Mutation trials on a nanobody against a Clostridium porci response regulator

The target was a response regulator transcription factor from Clostridium porci, possibly a single domain of it.

Target sequence: MRVKNEIVISIPGLDMYPERRKIFCNGQKIFLTVKEYELLYLLSANPGKVMTYEQMYENVWKDYAQNIRNSTISYHVNNLKKKISFVLPAALFEIRCVREVGYCLEVNSK

Starting nanobody, numbered sequentially along the chain: QVQLVESGGGLVQPGGSLRLSCAASGFTLSTYNSAWFRQAPGKEREGVSWLHRNGYVKTYVDSVKDRFTISRHNANNTVYLQMNMLKPEDTAIYYCAATKRKGINLSPSEYDYWGQGTQVTVSS

In silico complex, binder last:
């Protein structure tokens, strides 16, 4: 059964099809793990907002705002960034670490 | 006084193109997230496209992806919807809307300001 109202999220160089977990960088499909995809989606849906580690755990892991290790999130975000930068090395957006707080996706303007 | 005014609707043949404009006055569009909605006769108002206030992050419903493009020109405080490869099922009243609510949102109840709408008719 197809979902007629499927949403595509577009940022410069990147198209995301969240309901089918498909991502294209400049038309080239890339493959992310479930957690990498969900983190990218969360950050892309909240551009310019610093998402705390707790918010990232709550939205992606869905169970608790526990004292889960921030290194788990950093691991997934770093892998995600590497996969994107390999295909799109001159991206007009960045996923910036705000030390001890979390991450923010920013679209850079000239 | 805050106002959104749509223009650019009309009658067009299938496969044709139209460019809708939504001029804002009384506020600066670049501090708001913008969206286009449409409502066909007998149907609920549905989101079509969304634009983040930064002007770069965009959302489209799949049925219009690669056919419709949302954009904004800050100098004239206007958001646009370029509609290509139009189909009879695109026939609707198109509404421009703006909100300060954060995040991607295509729910009409989350929008603060609305235009009066512009009719788009794609005749078969």

Every structure described here, and every gain, loss or unchanged result, was computed rather than measured.

Trial 1 combined His52Tyr in the nanobody's CDR2 with Ile104Met in CDR3, and predicted binding was weaker. Neither design could be placed reliably on the target, so no contacts explained the difference. The starting design remained the current lead.

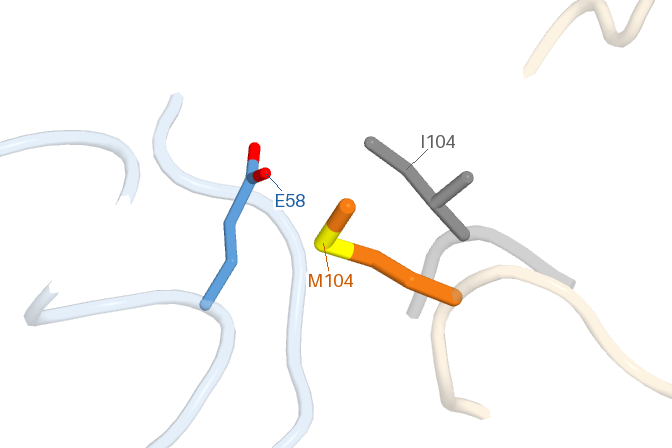
Ile104Met with target Glu58, the old binder laid onto the new pose, showing the old side chain in gray, the new in orange and the target in blue. In every panel, a dashed line is a polar contact in that particular model; the discussion ignores those that don't recur across predictions.

Trial 2 paired His52Tyr with Thr59Ala, also in CDR2, and was predicted to bind more tightly. A well-defined pose emerged: Tyr52 lay against target Pro47 and hydrogen-bonded to its backbone, while Ala59 rested on target Ile9. An aromatic ring and a methyl group plausibly suited these nonpolar partners, though neither mutation was tested alone. Both entered the current lead.

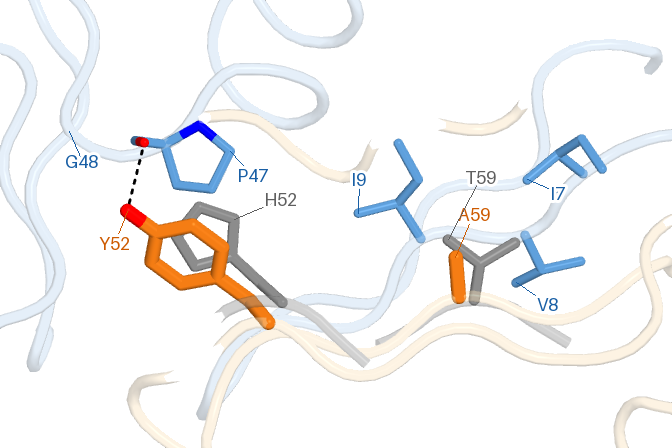
Thr59Ala and His52Tyr with target Ile7, Val8, Ile9, Pro47 and Gly48.

Trial 3 introduced Val57Ile in CDR2 and Gly103Tyr in CDR3. Predicted binding was much weaker, and the pose became uncertain. Val57 had nestled against target Ile11, Pro47 and Val107, while Gly103 had skimmed target Ala45, Asn46 and Pro47. Added bulk at either site may have been responsible. Both were discarded.

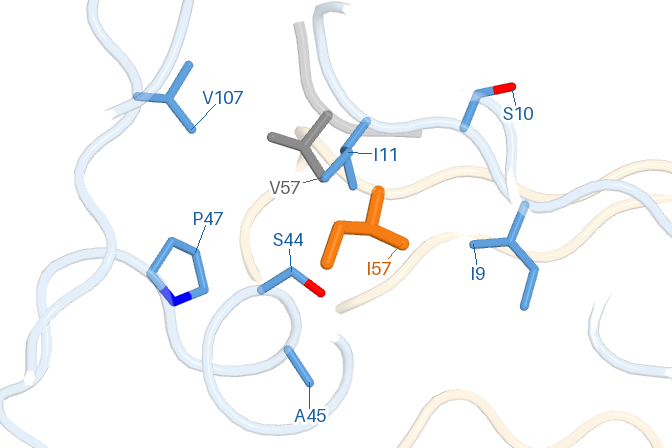
Val57Ile with target Ile9, Ser10, Ile11, Ser44, Ala45, Pro47 and Val107.

In trial 4, Lys58Arg in CDR2 and Asn105Ser in CDR3 left predicted binding essentially unchanged. Arg58 kept the backbone hydrogen bond to target Ser10, which needs no particular side chain, and neither residue at 105 made steady contact. The current lead stayed as it was.

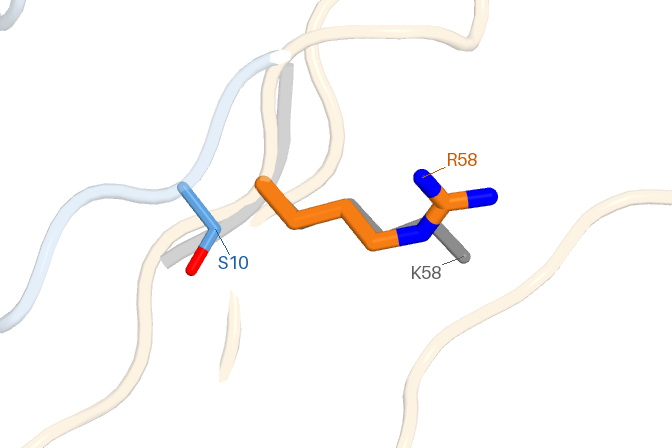
Lys58Arg with target Ser10.

Trial 5 tested Asn54Ile in CDR2, which weakened predicted binding. Asn54 had grazed target Val107, and Ile54 grazed that and target Pro47. Elsewhere, Asn105 gained contact with target Ile7 as Leu106 lost it, and the hydrogen bonds from Tyr52 to target Pro47 and from Ile104 to target Ala45 disappeared. Isoleucine, which branches close to the backbone, may have shifted the loop. It was not kept.

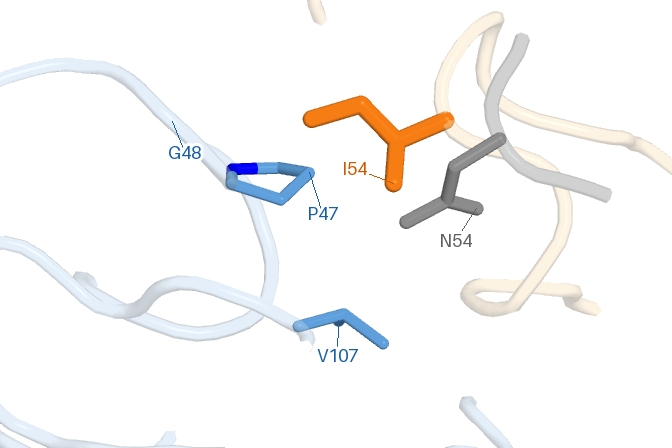
Asn54Ile with target Pro47, Gly48 and Val107.

Trial 6 made Ile104Tyr and Leu106Ile in CDR3, and the variant was predicted to bind more weakly. Ile104 had contacted target Ile9 and Ala45, with a backbone-to-backbone hydrogen bond to the latter. Tyr104 lay on target Ala45 and Pro47 and bonded to the backbone of target Ser44 instead. Position 106 still touched target Ile7, but Ala59 lost target Ile9. The ring may have displaced useful contacts, although the paired change left that uncertain. Neither was retained.

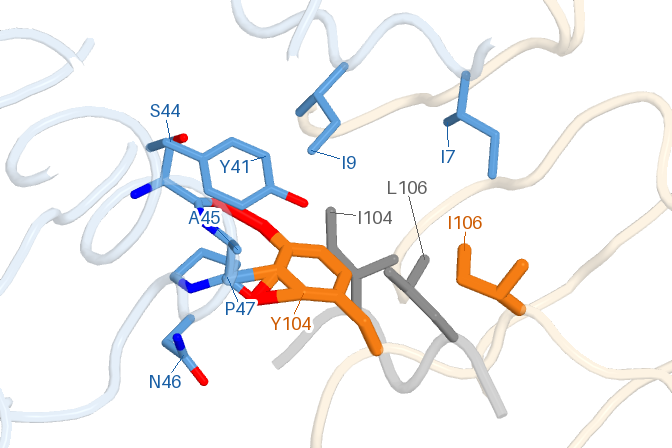
Ile104Tyr and Leu106Ile with target Ile7, Ile9, Tyr41, Ser44, Ala45, Asn46 and Pro47.

Trial 7 tried Ile104Met alone, and predicted binding was stronger. Methionine preserved the backbone bond and packing with target Ala45 while trading target Ile9 for Pro47. Framework Asp62 also no longer sat close to the like charge of target Glu6. A flexible nonpolar chain may have let the binder settle more comfortably. Met104, part of the weaker pair in trial 1, joined the current lead in this new background.

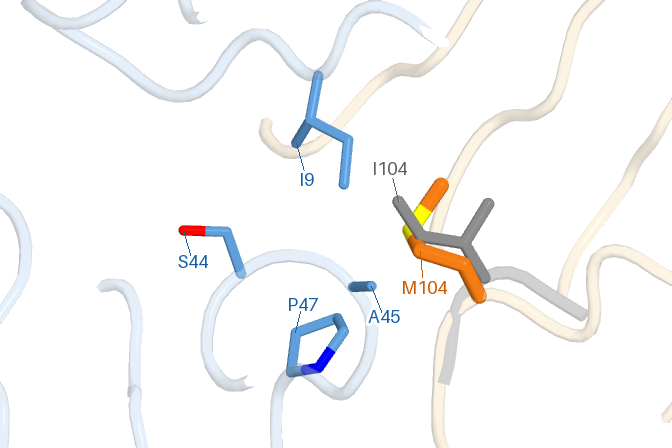
Ile104Met with target Ile9, Ser44, Ala45 and Pro47.

With Gly103Asn, trial 8 was predicted to bind far more weakly. Glycine's light contacts with target Ala45, Asn46 and Pro47 became equally light ones with target Asn46 and Lys49, and neighbouring Met104 lost its packing on target Ala45. Together with trial 3, this suggested that the loop needed glycine's small size or backbone freedom. Gly103 stayed.

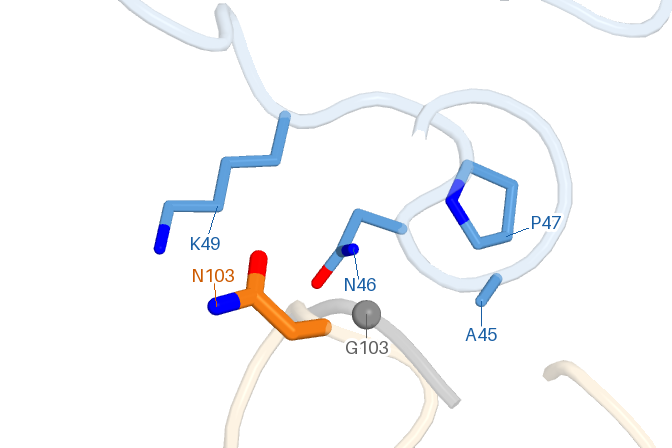
Gly103Asn with target Ala45, Asn46, Pro47 and Lys49.

Trial 9, Asn54Leu, strengthened predicted binding. Leu54 gave up the faint contact with target Val107 and made no steady one of its own. However, framework Lys65 gained a salt bridge with target Asp15, Trp50 moved from target Ile7 to Pro47, Met104 did the reverse, and Val57 lost target Val107. The benefit appeared indirect, and given the isoleucine result, it probably reflected side-chain shape more than hydrophobicity. Leu54 was carried forward.

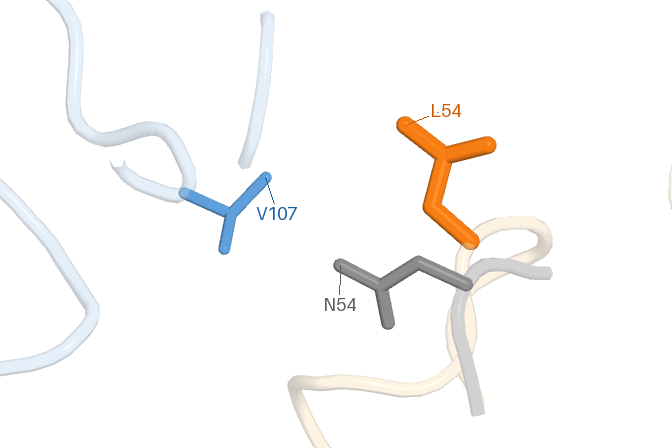
Asn54Leu with target Val107.

Trial 10 brought together Tyr56Met in CDR2 and Lys102Gly in CDR3, giving a design predicted to bind more tightly. Met56 kept the tyrosine's contacts with target Pro12 and Val107 and also reached target Leu92, as might suit a pliable chain on a nonpolar patch. Position 102 made no steady contact either way, and Asp62 lost its packing on target Val8. The credit could not be divided, and both mutations entered the current lead.

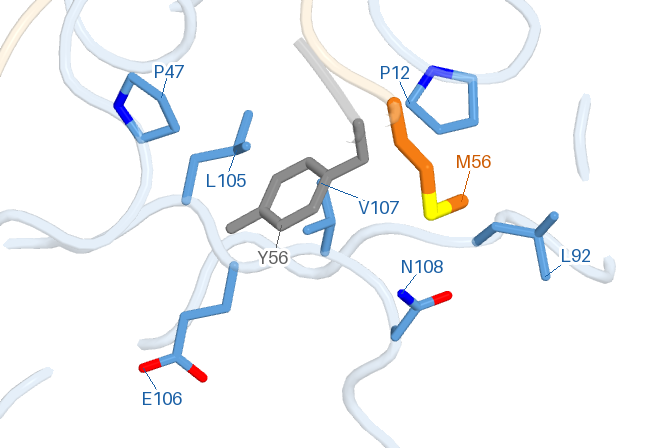
Tyr56Met with target Pro12, Pro47, Leu92, Leu105, Glu106, Val107 and Asn108.

For Tyr52Asn with Leu106Phe in trial 11, predicted binding was much weaker. Tyr52 had spanned target Pro47 and Val107, whereas the shorter, polar asparagine reached only the proline. Phe106 remained on target Ile7, but Met56 lost target Leu92 and Asp62 again approached the charge of target Glu6. Reduced nonpolar coverage and repulsion may both have contributed. The pair was dropped.

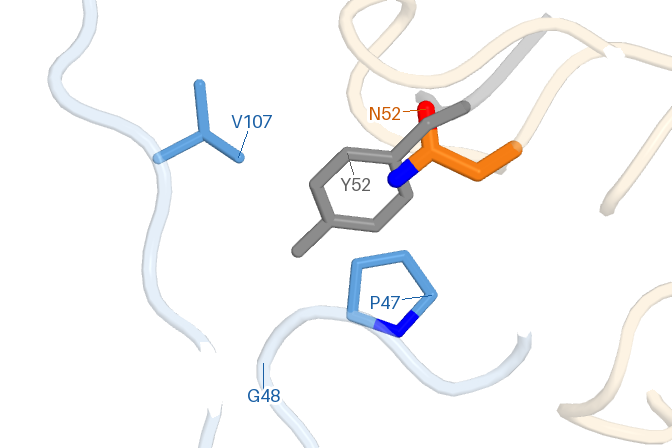
Tyr52Asn with target Pro47, Gly48 and Val107.

Trial 12 made Met104Leu, with no appreciable change in predicted binding. Leucine retained the packing on target Ile7 and Ala45 and the backbone bond to the latter, and added target Ile9. Either side chain apparently served this hydrophobic site, and the current lead kept methionine.

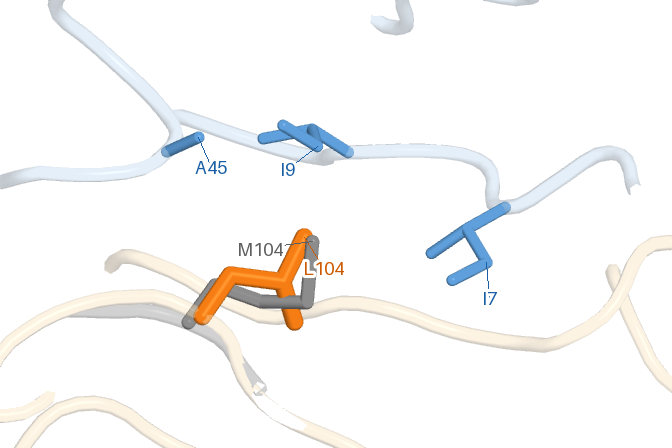
Met104Leu with target Ile7, Ile9 and Ala45.

Trial 13 combined Lys58Thr with Leu106Tyr and was predicted to bind far more weakly, with no dependable pose. Lys58 had made the backbone bond to target Ser10, and Leu106 had rested on target Ile7. As in trial 11, an aromatic at 106 accompanied a large loss, but the second mutation again prevented assigning blame. Neither was adopted.

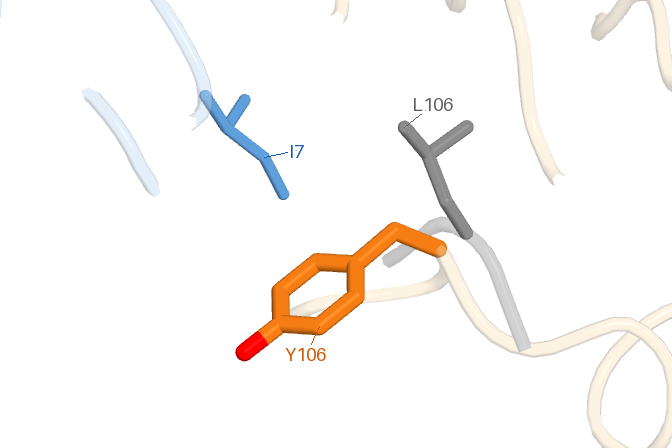
Leu106Tyr with target Ile7, the variant laid onto the earlier design's pose.

In trial 14, Tyr52Val and Ala59Pro made predicted binding weaker. Val52 touched target Pro47 but not Val107, while Pro59 pressed on target Ile9 where alanine had only brushed target Ile7, Val8 and Ile9. Leu54 took up target Pro47 as Trp50 and Val57 left it for target Ile7 and Ser44, respectively, and Lys65 lost target Val8. A smaller residue at 52 or a rigid proline could have driven this rearrangement. The current lead was unchanged.

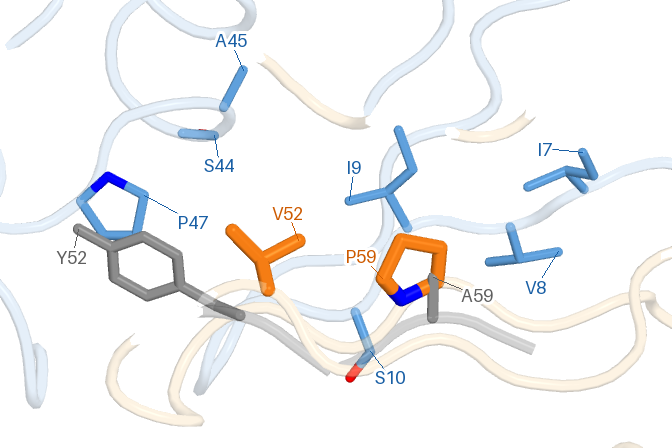
Tyr52Val and Ala59Pro with target Ile7, Val8, Ile9, Ser10, Ser44, Ala45 and Pro47, the old binder laid onto the new pose.

Trial 15 tested Val57Leu, and predicted binding was far weaker. Leucine kept target Ile11 and Pro47 and added target Val107. Asp62 gained packing on target Val8 and a salt bridge with target Arg20, but came near the like charge of target Glu6. These mostly added contacts did not explain so large a loss, though a site too tight for anything larger than valine would also fit trial 3. Val57 stayed.

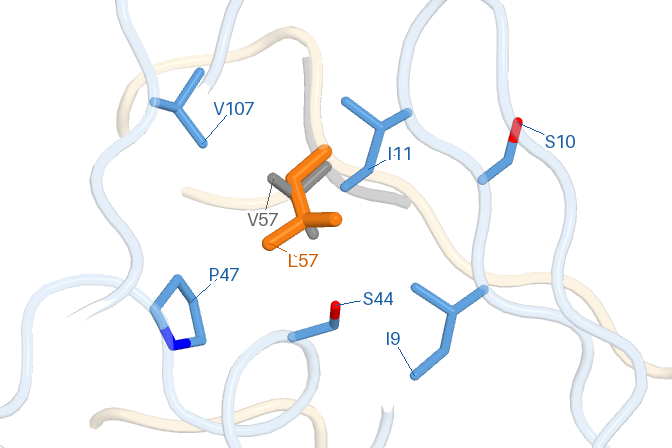
Val57Leu with target Ile9, Ser10, Ile11, Ser44, Pro47 and Val107.

Trial 16 paired Trp50Phe with Ala59Tyr, both in CDR2. The variant was predicted to bind much more weakly and could not be placed reliably. Trp50 had covered target Pro47, and Ala59 had lightly touched target Ile7, Val8 and Ile9. The smaller ring may have covered less, or tyrosine may have crowded that strand. Both were set aside.

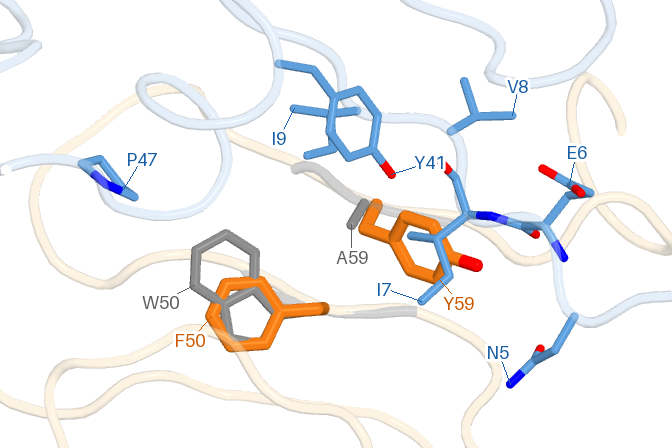
Ala59Tyr and Trp50Phe with target Asn5, Glu6, Ile7, Val8, Ile9, Tyr41 and Pro47, the variant laid onto the earlier design's pose.

The best design overall came from trial 10 and carried His52Tyr, Asn54Leu, Tyr56Met, Thr59Ala, Lys102Gly and Ile104Met. It had a confidently modelled interface and was predicted to bind far more tightly than the start.

Final sequence: QVQLVESGGGLVQPGGSLRLSCAASGFTLSTYNSAWFRQAPGKEREGVSWLYRLGMVKAYVDSVKDRFTISRHNANNTVYLQMNMLKPEDTAIYYCAATKRGGMNLSPSEYDYWGQGTQVTVSS

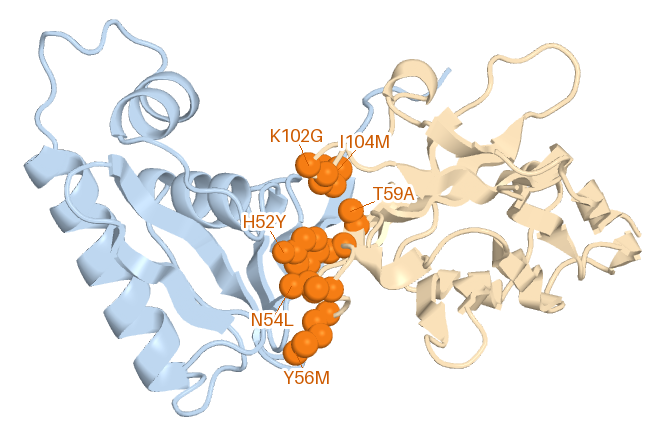
The whole final complex, with the target in pale blue, the binder in pale orange and side chains that differ from the start as orange spheres.

The predictions favored a binder that paired with the target's N-terminal strand and covered the nonpolar surface beside it. Binder Lys58, Tyr60 and Asp62 made backbone hydrogen bonds with target Ser10, Val8 and Glu6, respectively. In the framework, Lys65 lay on target Val8 and Tyr17 and formed a salt bridge with target Asp15, while Asp66 hydrogen-bonded to target Tyr17.

Around target Pro47, the favored binder residues were large aromatics at 50 and 52 and a compact valine at 57, which also met target Ile11. Methionine at 56 suited target Pro12, Leu92 and Val107. In CDR3, methionine or leucine at 104 covered target Ile7 and Ala45 while keeping the backbone bond to Ala45, and leucine at 106 added to the packing on target Ile7. Small residues at 59 and 103 and leucine at 54 completed the preferred pattern.

The predictions most clearly disfavored leucine at binder position 57, asparagine at 103 and isoleucine at 54. Less certainly, since the evidence came from combined changes, they argued against shrinking 50 or 52, placing aromatics at 59, 103, 104 or 106, and bringing the charge of binder Asp62 close to target Glu6.